Scientist: The binder covers a mostly helical surface on a hemerythrin domain-containing protein from Actinomycetes.

The target sequence is MPGARTPRPGEDVSAGHHLVEVHDHLRDELARLRELVVQVADGALTASAARSHIATMTLRQNNWSLGAHCAAYCRFATLHHTTEDRQLFPELRRFDPRLAPVLDRLSEEHLVIHDVLERVDRALVAFVAGPEGAAELRGAVDLLAEALLSHLSYEEDELVAPLGRFMGGG

The starting 85-residue minibinder is MTNEELKERAAKRIRRVAEIVEELARDGEISPAVVGEFAFVIYILRRKVLGNEGEFTEEDFRDFEENIREIMDFLRDEPARRRAQ

Predicted starting complex, target first:
């Protein structure tokens, strides 16, 4: 049967490839989130100083974009880490018990990152309630960047090669 | 229940999850990033259930069912969450 499907290179079995792709998505979206936070903070100062109706309308549009982007980002990051903790890491631990210390550290880091994501959510709510919340929101997003970017790099350094073996071994 | 009966039940549940993910994706109810993540989840679950030479115990099945419930809860809630944004 000529219809038997052969997986494309890198499509079917490379968990390491999937890991890097998701992590690059998280990095790109975090950079966009950080940029939007700066734009909102700058826009609030500009609108106040200039008493400009157009600058105020731009700030409202940026607030909507920031809120939507932030909520989607936090939800996806949580989903990704939940997927790792609930589905991937247990299988990796079974496949190679020597990974246990790495997997334990990664799961602990997920708890820290979750707490920071909750801080970002709270800061967003406070920001919507008043313009003074912009500094708190920026601080929370900066803390997220510190925790998350280090975590993603460590995970890739430790897991990409083992994931290649896991997928190739069956 | 036998190992094979547990695996067959688990396989049916995985197919149902895949059908729901495909339906939600087709209707635009979940993002491409979420679709990609669940495609990976489904792959891992199939590997655990169908490709593993090891025993699939009653305890494994109970943990599997809890995972499926969590996945289904997420898939149920996600469309409303996107609309509220």
């Amino acid at each position: 049967m000529p219809g038997a499907r052969t997986p494309r290179p890198g499509e079917d079995v490379s968990a390491g490839h999937h890991l890097v792709e998701v992590h690059d998505h998280l990095r790109d979206e975090l950079a966009r989130l950080r940029e939007l936070v700066v734009q909102v903070a700058d826009g609030a100062l500009t609108a106040s100083a200039a008493r400009s109706h157009i600058a105020t309308m731009t700030l409202r549009q940026n607030n909507w974009s920031l809120g939507a982007h932030c909520a989607a980002y936090c939800r996806f990051a949580t989903l990704h880490h939940t997927t790792e903790d609930r589905q991937l890491f247990p299988e990796l631990r079974r496949f190679d018990p020597r990974l246990a210390p790495v997997l334990d550290r990664l799961s602990e880091e997920h708890l820290v990152i979750h707490d920071v994501l909750e801080r970002v959510d709270r800061a967003l709510v406070a920001f919507v309630a008043g313009p003074e919340g912009a500094a708190e929101l920026r601080g929370a997003v900066d803390l997220l960047a510190e925790a998350l970017l280090s975590h993603l790099s460590y995970e890739e350094d430790e897991l990409v090669a083992p994931l290649g073996r896991f997928m190739g071994g069956g | 229940m036998t190992n094979e009966e547990l695996k067959e039940r688990a396989a049916k549940r995985i197919r149902r999850v895949a059908e729901i993910v495909e339906e939600l994706a087709r209707d635009g109810e979940i993002s491409p990033a979420v679709v990609g993540e669940f495609a990976f989840v489904i792959y891992i679950l199939r590997r655990k259930v169908l490709g593993n030479e090891g025993e699939f115990t009653e305890e494994d099945f109970r943990d599997f069912e809890e995972n499926i419930r969590e996945i289904m809860d997420f898939l149920r809630d996600e469309p409303a969450r996107r609309r509220a944004q």

How do they meet?

Colleague: The binder's second helix lies across the target's His18, Phe76, Leu79 and Gln87, while its third faces the target's Arg75 and Arg86. All structures and binding changes here are computed, not measured. Each round makes replacements in the binder's best version so far, the reference.

Scientist: Do Phe38Gln and Phe40Asn, in the second helix, improve binding?

Colleague: No, a large regression is predicted. Phe38 rests on target Leu79, and Phe40 on target Ala15, His18 and Leu88. The variant has no reliable pose, plausibly because amides cover these largely nonpolar patches poorly.

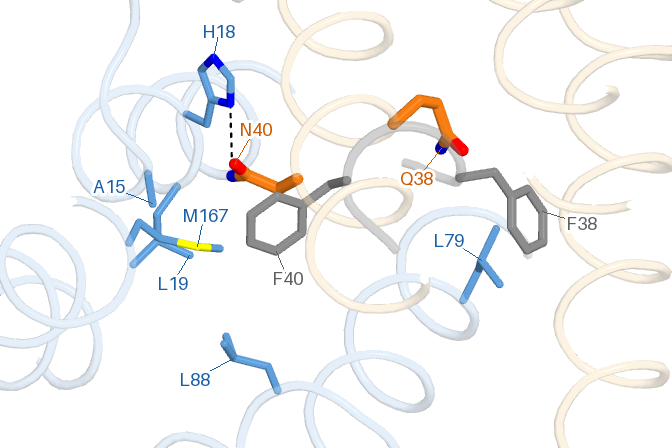
Phe40Asn and Phe38Gln near target His18, Leu79 and Leu88, with old side chains gray, new ones orange and target residues blue. These views use one predicted model apiece and draw its polar contacts as dashes; only those that persist from model to model count as bonds in the text.

Scientist: Determine whether binding rises after Phe40Gln and Arg47His, both in that helix.

Colleague: No, predicted binding falls sharply. Gln40 only grazes the ring's former site. His47 still touches target Phe166 but lacks arginine's hydrogen bond to its backbone. The binder shifts, and either loss could contribute.

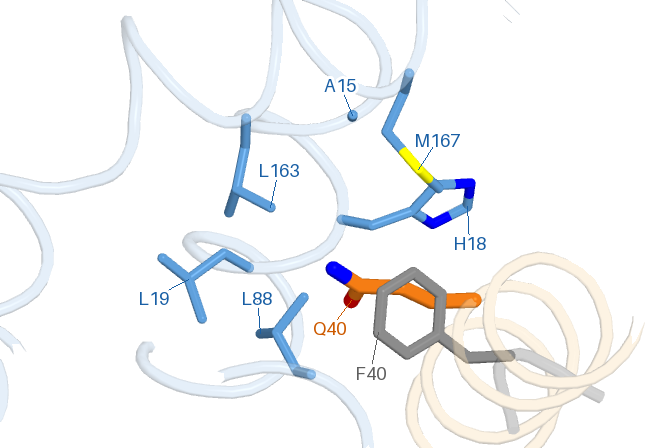
Phe40Gln with target Ala15, His18 and Leu88.

Scientist: In your opinion, does Phe40Ile with Asp77Phe bind more poorly than the reference, or not?

Colleague: Much more poorly, as modelled. Phe77, in the third helix, gains packing against target Arg75, but Ile40 hardly reaches target His18 and the pose moves. Hydrophobicity alone may not substitute for a broad ring.

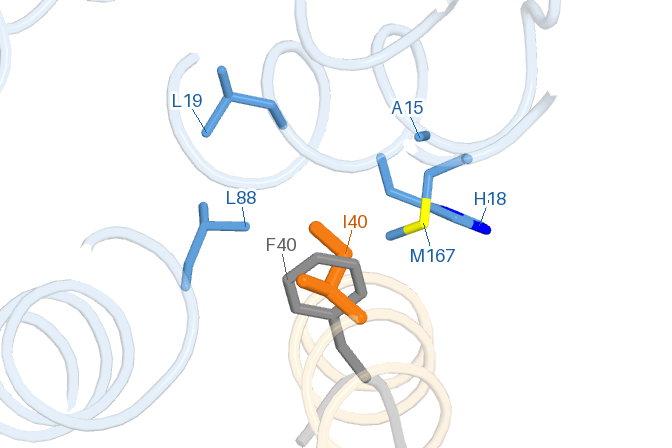
Phe40Ile with target Ala15, His18 and Leu88.

Scientist: Are Asn67Gln and Phe74Trp, in the third helix, an improvement?

Colleague: Yes, a predicted improvement, and this becomes the reference. Asn67 hydrogen-bonds to target Arg86; the longer Gln67 leans on it and bonds to target Gln87 instead. Phe74 contacts target Arg75 and Leu79, while Trp74 settles on Leu79. Extra reach or a larger ring could each help.

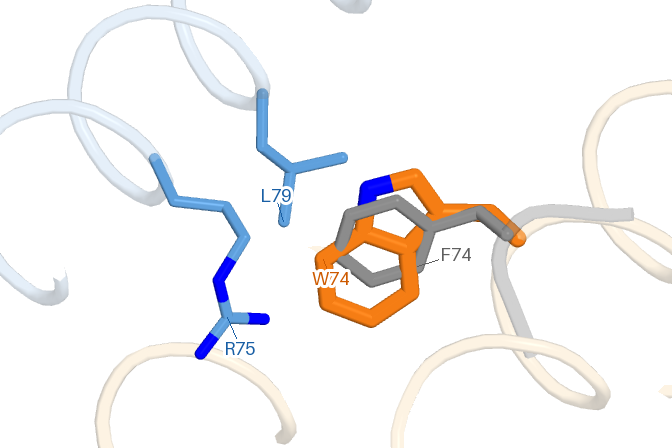
Phe74Trp with target Arg75 and Leu79.

Scientist: Does binding rise after Val34Phe and Arg47Trp, in the second helix?

Colleague: No, it is expected to drop steeply. Val34 touches target Phe76 and Leu79, but Phe34 keeps only Phe76. Trp47 lies against target Phe166 and Met167 without arginine's backbone hydrogen bond. The added bulk may force the accompanying change of pose.

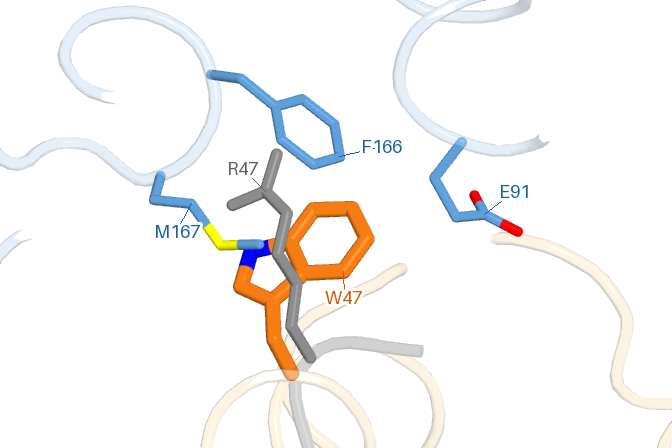
Arg47Trp with target Phe166 and Met167, the old binder overlaid on the new pose.

Scientist: Would you judge Leu45Thr with Glu78Lys a weaker binder, or not?

Colleague: Far weaker, by prediction. In the second helix, the shorter Thr45 loses leucine's contact with target Gln87. In the third, Lys78 gives up a salt bridge to target Arg75, which would probably repel it, and the binder moves.

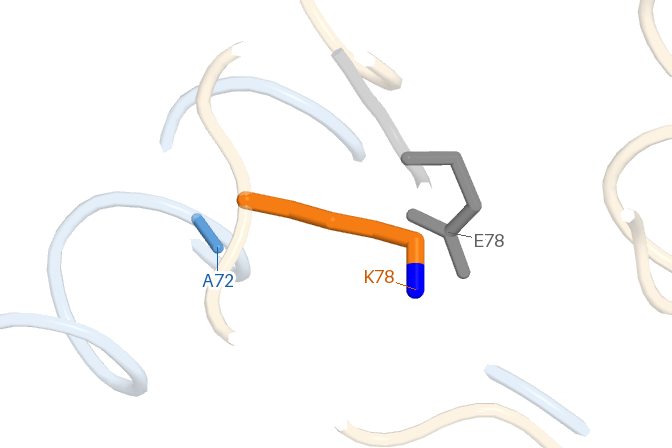
Glu78Lys near target Ala72, the old binder overlaid on the new pose.

Scientist: Do Gly51Arg and Glu55Asn, in the loop between those helices, improve binding?

Colleague: Yes, predicted binding improves, so both join the reference. Neither original residue has a steady target contact, nor does Asn55. Arg51 forms a salt bridge with target Glu91 and lies against target Arg94 despite their like charges. That bridge is the likely benefit, though the replacements aren't separated.

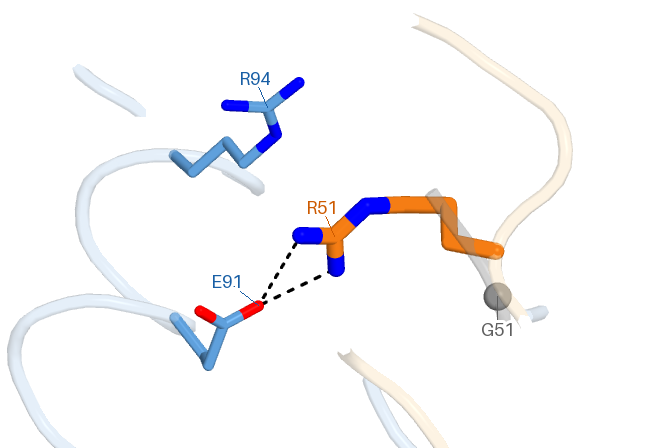
Gly51Arg with target Glu91 and Arg94.

Scientist: Determine whether Ala39Trp and Lys48His, in the second helix, raise binding.

Colleague: No, computed binding falls a long way. Position 39 has no lasting target contact before or after. Lys48 touches target Glu91; His48 adds a hydrogen bond there and packing on target Gln87. Those gains don't explain the fall, but the binder shifts and its Glu37 loses a hydrogen bond to target His18.

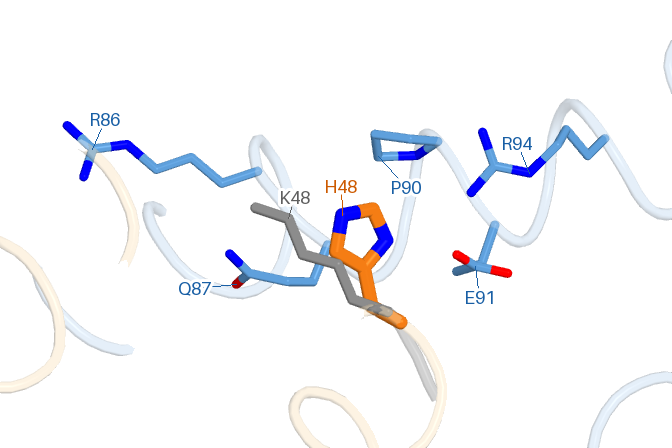
Lys48His with target Gln87 and Glu91, the old binder overlaid on the new pose.

Scientist: What is your view of Glu37Leu with Leu45Val in that helix: poorer binding, or not?

Colleague: Much poorer predicted binding. Glu37 hydrogen-bonds to target His18, His80 and Thr83. Leucine's side chain cannot, and simply rests against target Phe76 and His80. Val45 scarcely reaches target Gln87. Losing the polar anchor may be what displaces the binder.

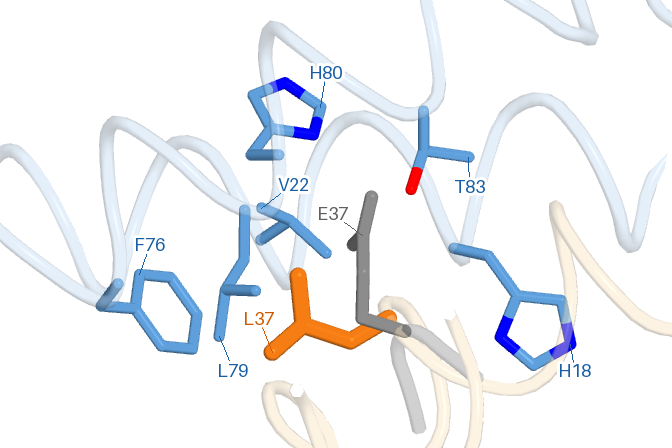
Glu37Leu with target His18, Phe76, His80 and Thr83.

Scientist: Are Asp63Gln and Trp74Phe, in the third helix, an improvement?

Colleague: No, the prediction is a major regression. Neutral Gln63 loses aspartate's salt bridge to target Arg86. Phe74 keeps the contacts Trp74 has in this reference, target Arg75 and Leu79, and adds target Phe76, yet binder Glu37 loses its bond to target His18.

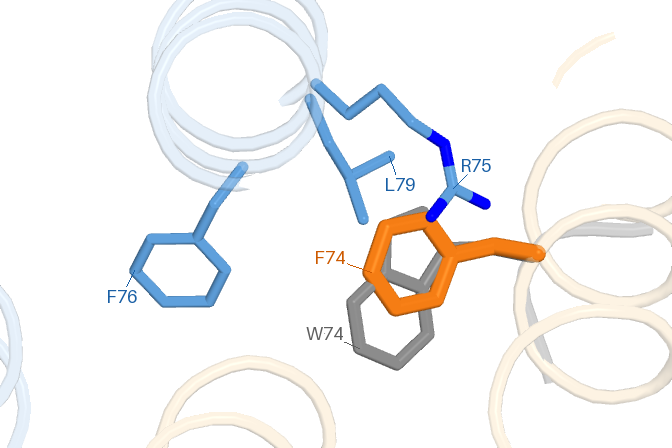
Trp74Phe with target Arg75, Phe76 and Leu79, the old binder overlaid on the new pose.

Scientist: Does binding rise when Leu45Val and Asp63Gln are paired?

Colleague: No, it falls heavily in the model. Val45 only brushes target Gln87, the bridge to target Arg86 goes, and the binder slips. Trp74 is intact, so lost reach and charge seem sufficient together, though their shares are unclear.

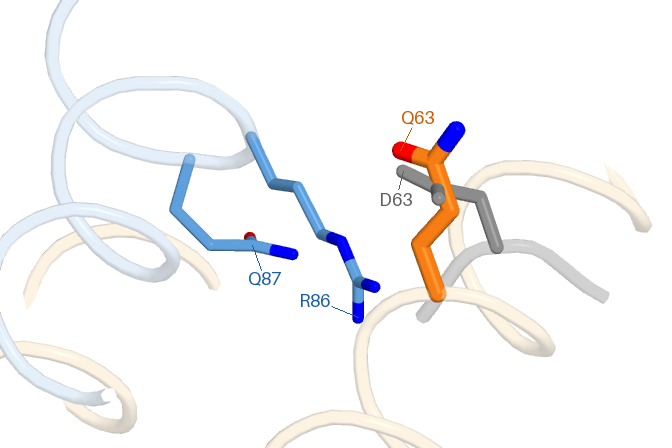
Asp63Gln with target Arg86 and Gln87, the old binder overlaid on the new pose.

Scientist: Would you say Gln67Val with Trp74Phe binds more poorly, or not?

Colleague: Far more poorly, according to the prediction. The short, nonpolar Val67 cannot keep glutamine's hydrogen bond to target Gln87. In the altered pose, Phe74 touches target Arg75 and Phe76 but leaves Leu79. Both changes could loosen the third helix's hold.

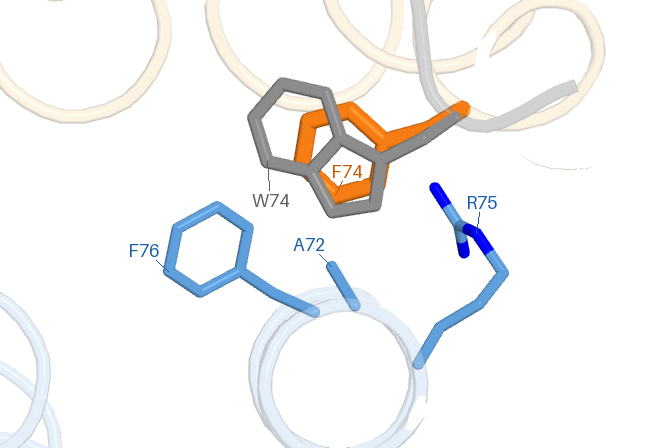
Trp74Phe with target Arg75 and Phe76, the old binder overlaid on the new pose.

Scientist: Does Glu37Asp, with Glu53Met in the loop, improve binding?

Colleague: No, a large regression is expected. Asp37 keeps the charge but loses the hydrogen bonds, lying against target Val22 and Phe76 as the binder shifts. Met53 skims target Glu91, where Glu53 has no steady contact. Glutamate's length appears to matter alongside its charge.

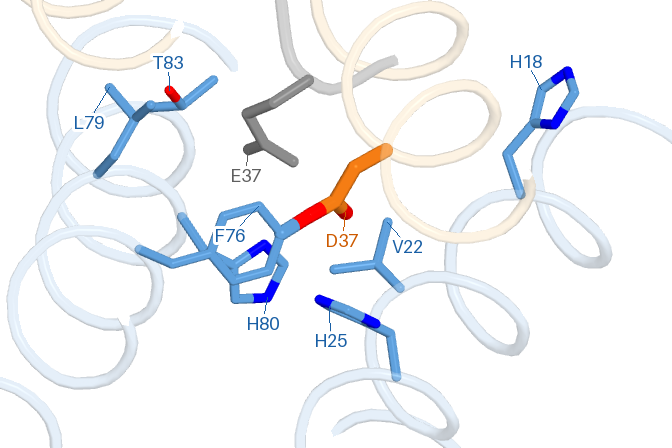
Glu37Asp with target His18, Val22, Phe76, His80 and Thr83.

Scientist: Determine whether binding rises after Glu78Gln and Arg81Lys, in the third helix.

Colleague: No, predicted binding drops greatly. Neutral Gln78 loses the salt bridge to target Arg75. Arg81 lies against that same arginine despite the like charge, whereas Lys81 has no lasting contact. The pose changes, perhaps because Arg75 is no longer held.

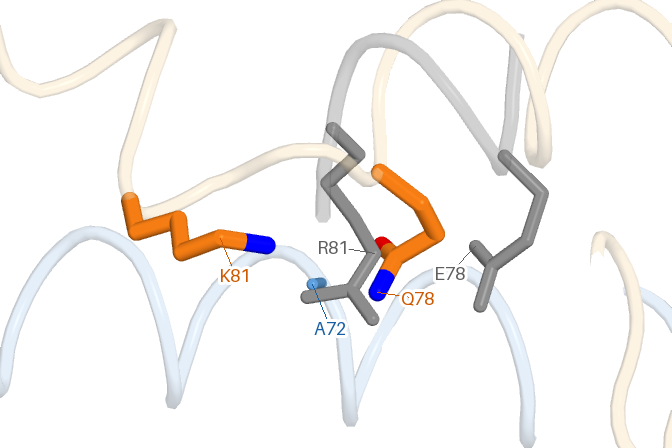
Arg81Lys and Glu78Gln near target Ala72, the old binder overlaid on the new pose.

Scientist: In your opinion, is Ala33Arg with Glu53Asp a poorer binder, or not?

Colleague: Much poorer, as computed. Ala33, in the second helix, fits against target His25 and Phe76. Arg33 keeps His25 and gains a salt bridge to target Asp28, but leaves Phe76 as the binder moves. Loop position 53 stays unengaged, so crowding at 33 is the likelier cause.

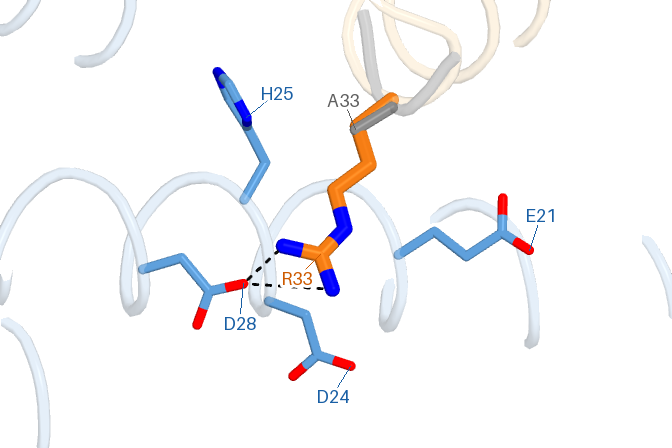
Ala33Arg with target His25 and Asp28, the old binder overlaid on the new pose.

Scientist: Are Ala39Ser and Trp74Phe an improvement?

Colleague: No, a large predicted regression. Ser39, like alanine, has no steady target contact. Phe74 keeps target Arg75 and Leu79, adding Phe76 and a backbone hydrogen bond to Arg75. Yet binder Val34 leaves target Leu79, and binder Glu37 loses its bond to target His18. Both losses accompany every return to phenylalanine, suggesting that tryptophan helps seat the neighboring helix.

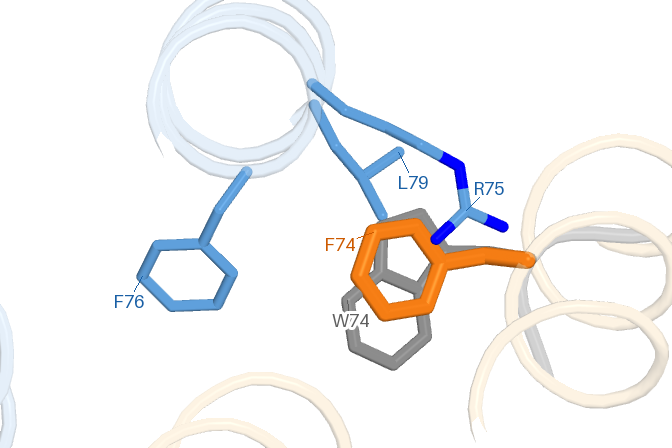
Trp74Phe with target Arg75, Phe76 and Leu79, the old binder overlaid on the new pose.

Scientist: Which design is best overall?

Colleague: The one carrying Gly51Arg, Glu55Asn, Asn67Gln and Phe74Trp. It is predicted to bind far better than the start, with a confidently modelled interface.

Its sequence is MTNEELKERAAKRIRRVAEIVEELARDGEISPAVVGEFAFVIYILRRKVLRNEGNFTEEDFRDFEEQIREIMDWLRDEPARRRAQ

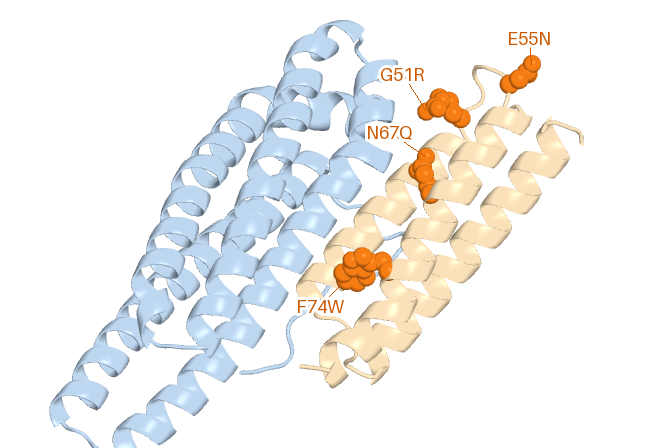
The whole final complex, with the target pale blue, the binder pale orange and side chains differing from the start as orange spheres.

Scientist: What does this target want from a binder?

Colleague: Replacements come in pairs, so individual preferences are inferences. In the binder's second helix, the predictions favor glutamate at 37 for target His18, His80 and Thr83, with phenylalanines at 38 and 40 over target Leu79 and Leu88. They favor compact residues at 33 and 34, leucine at 45 beside target Gln87, and arginine at 47 for the backbone of target Phe166.

Beyond that helix, they favor arginine at 51 for target Glu91, glutamine at 67 for target Gln87, tryptophan at 74 over target Leu79, and acids at 63 and 78 facing target Arg86 and Arg75. They argue against shortening these contacts, removing those charges or adding bulk at 33 and 34, even when a new local contact forms.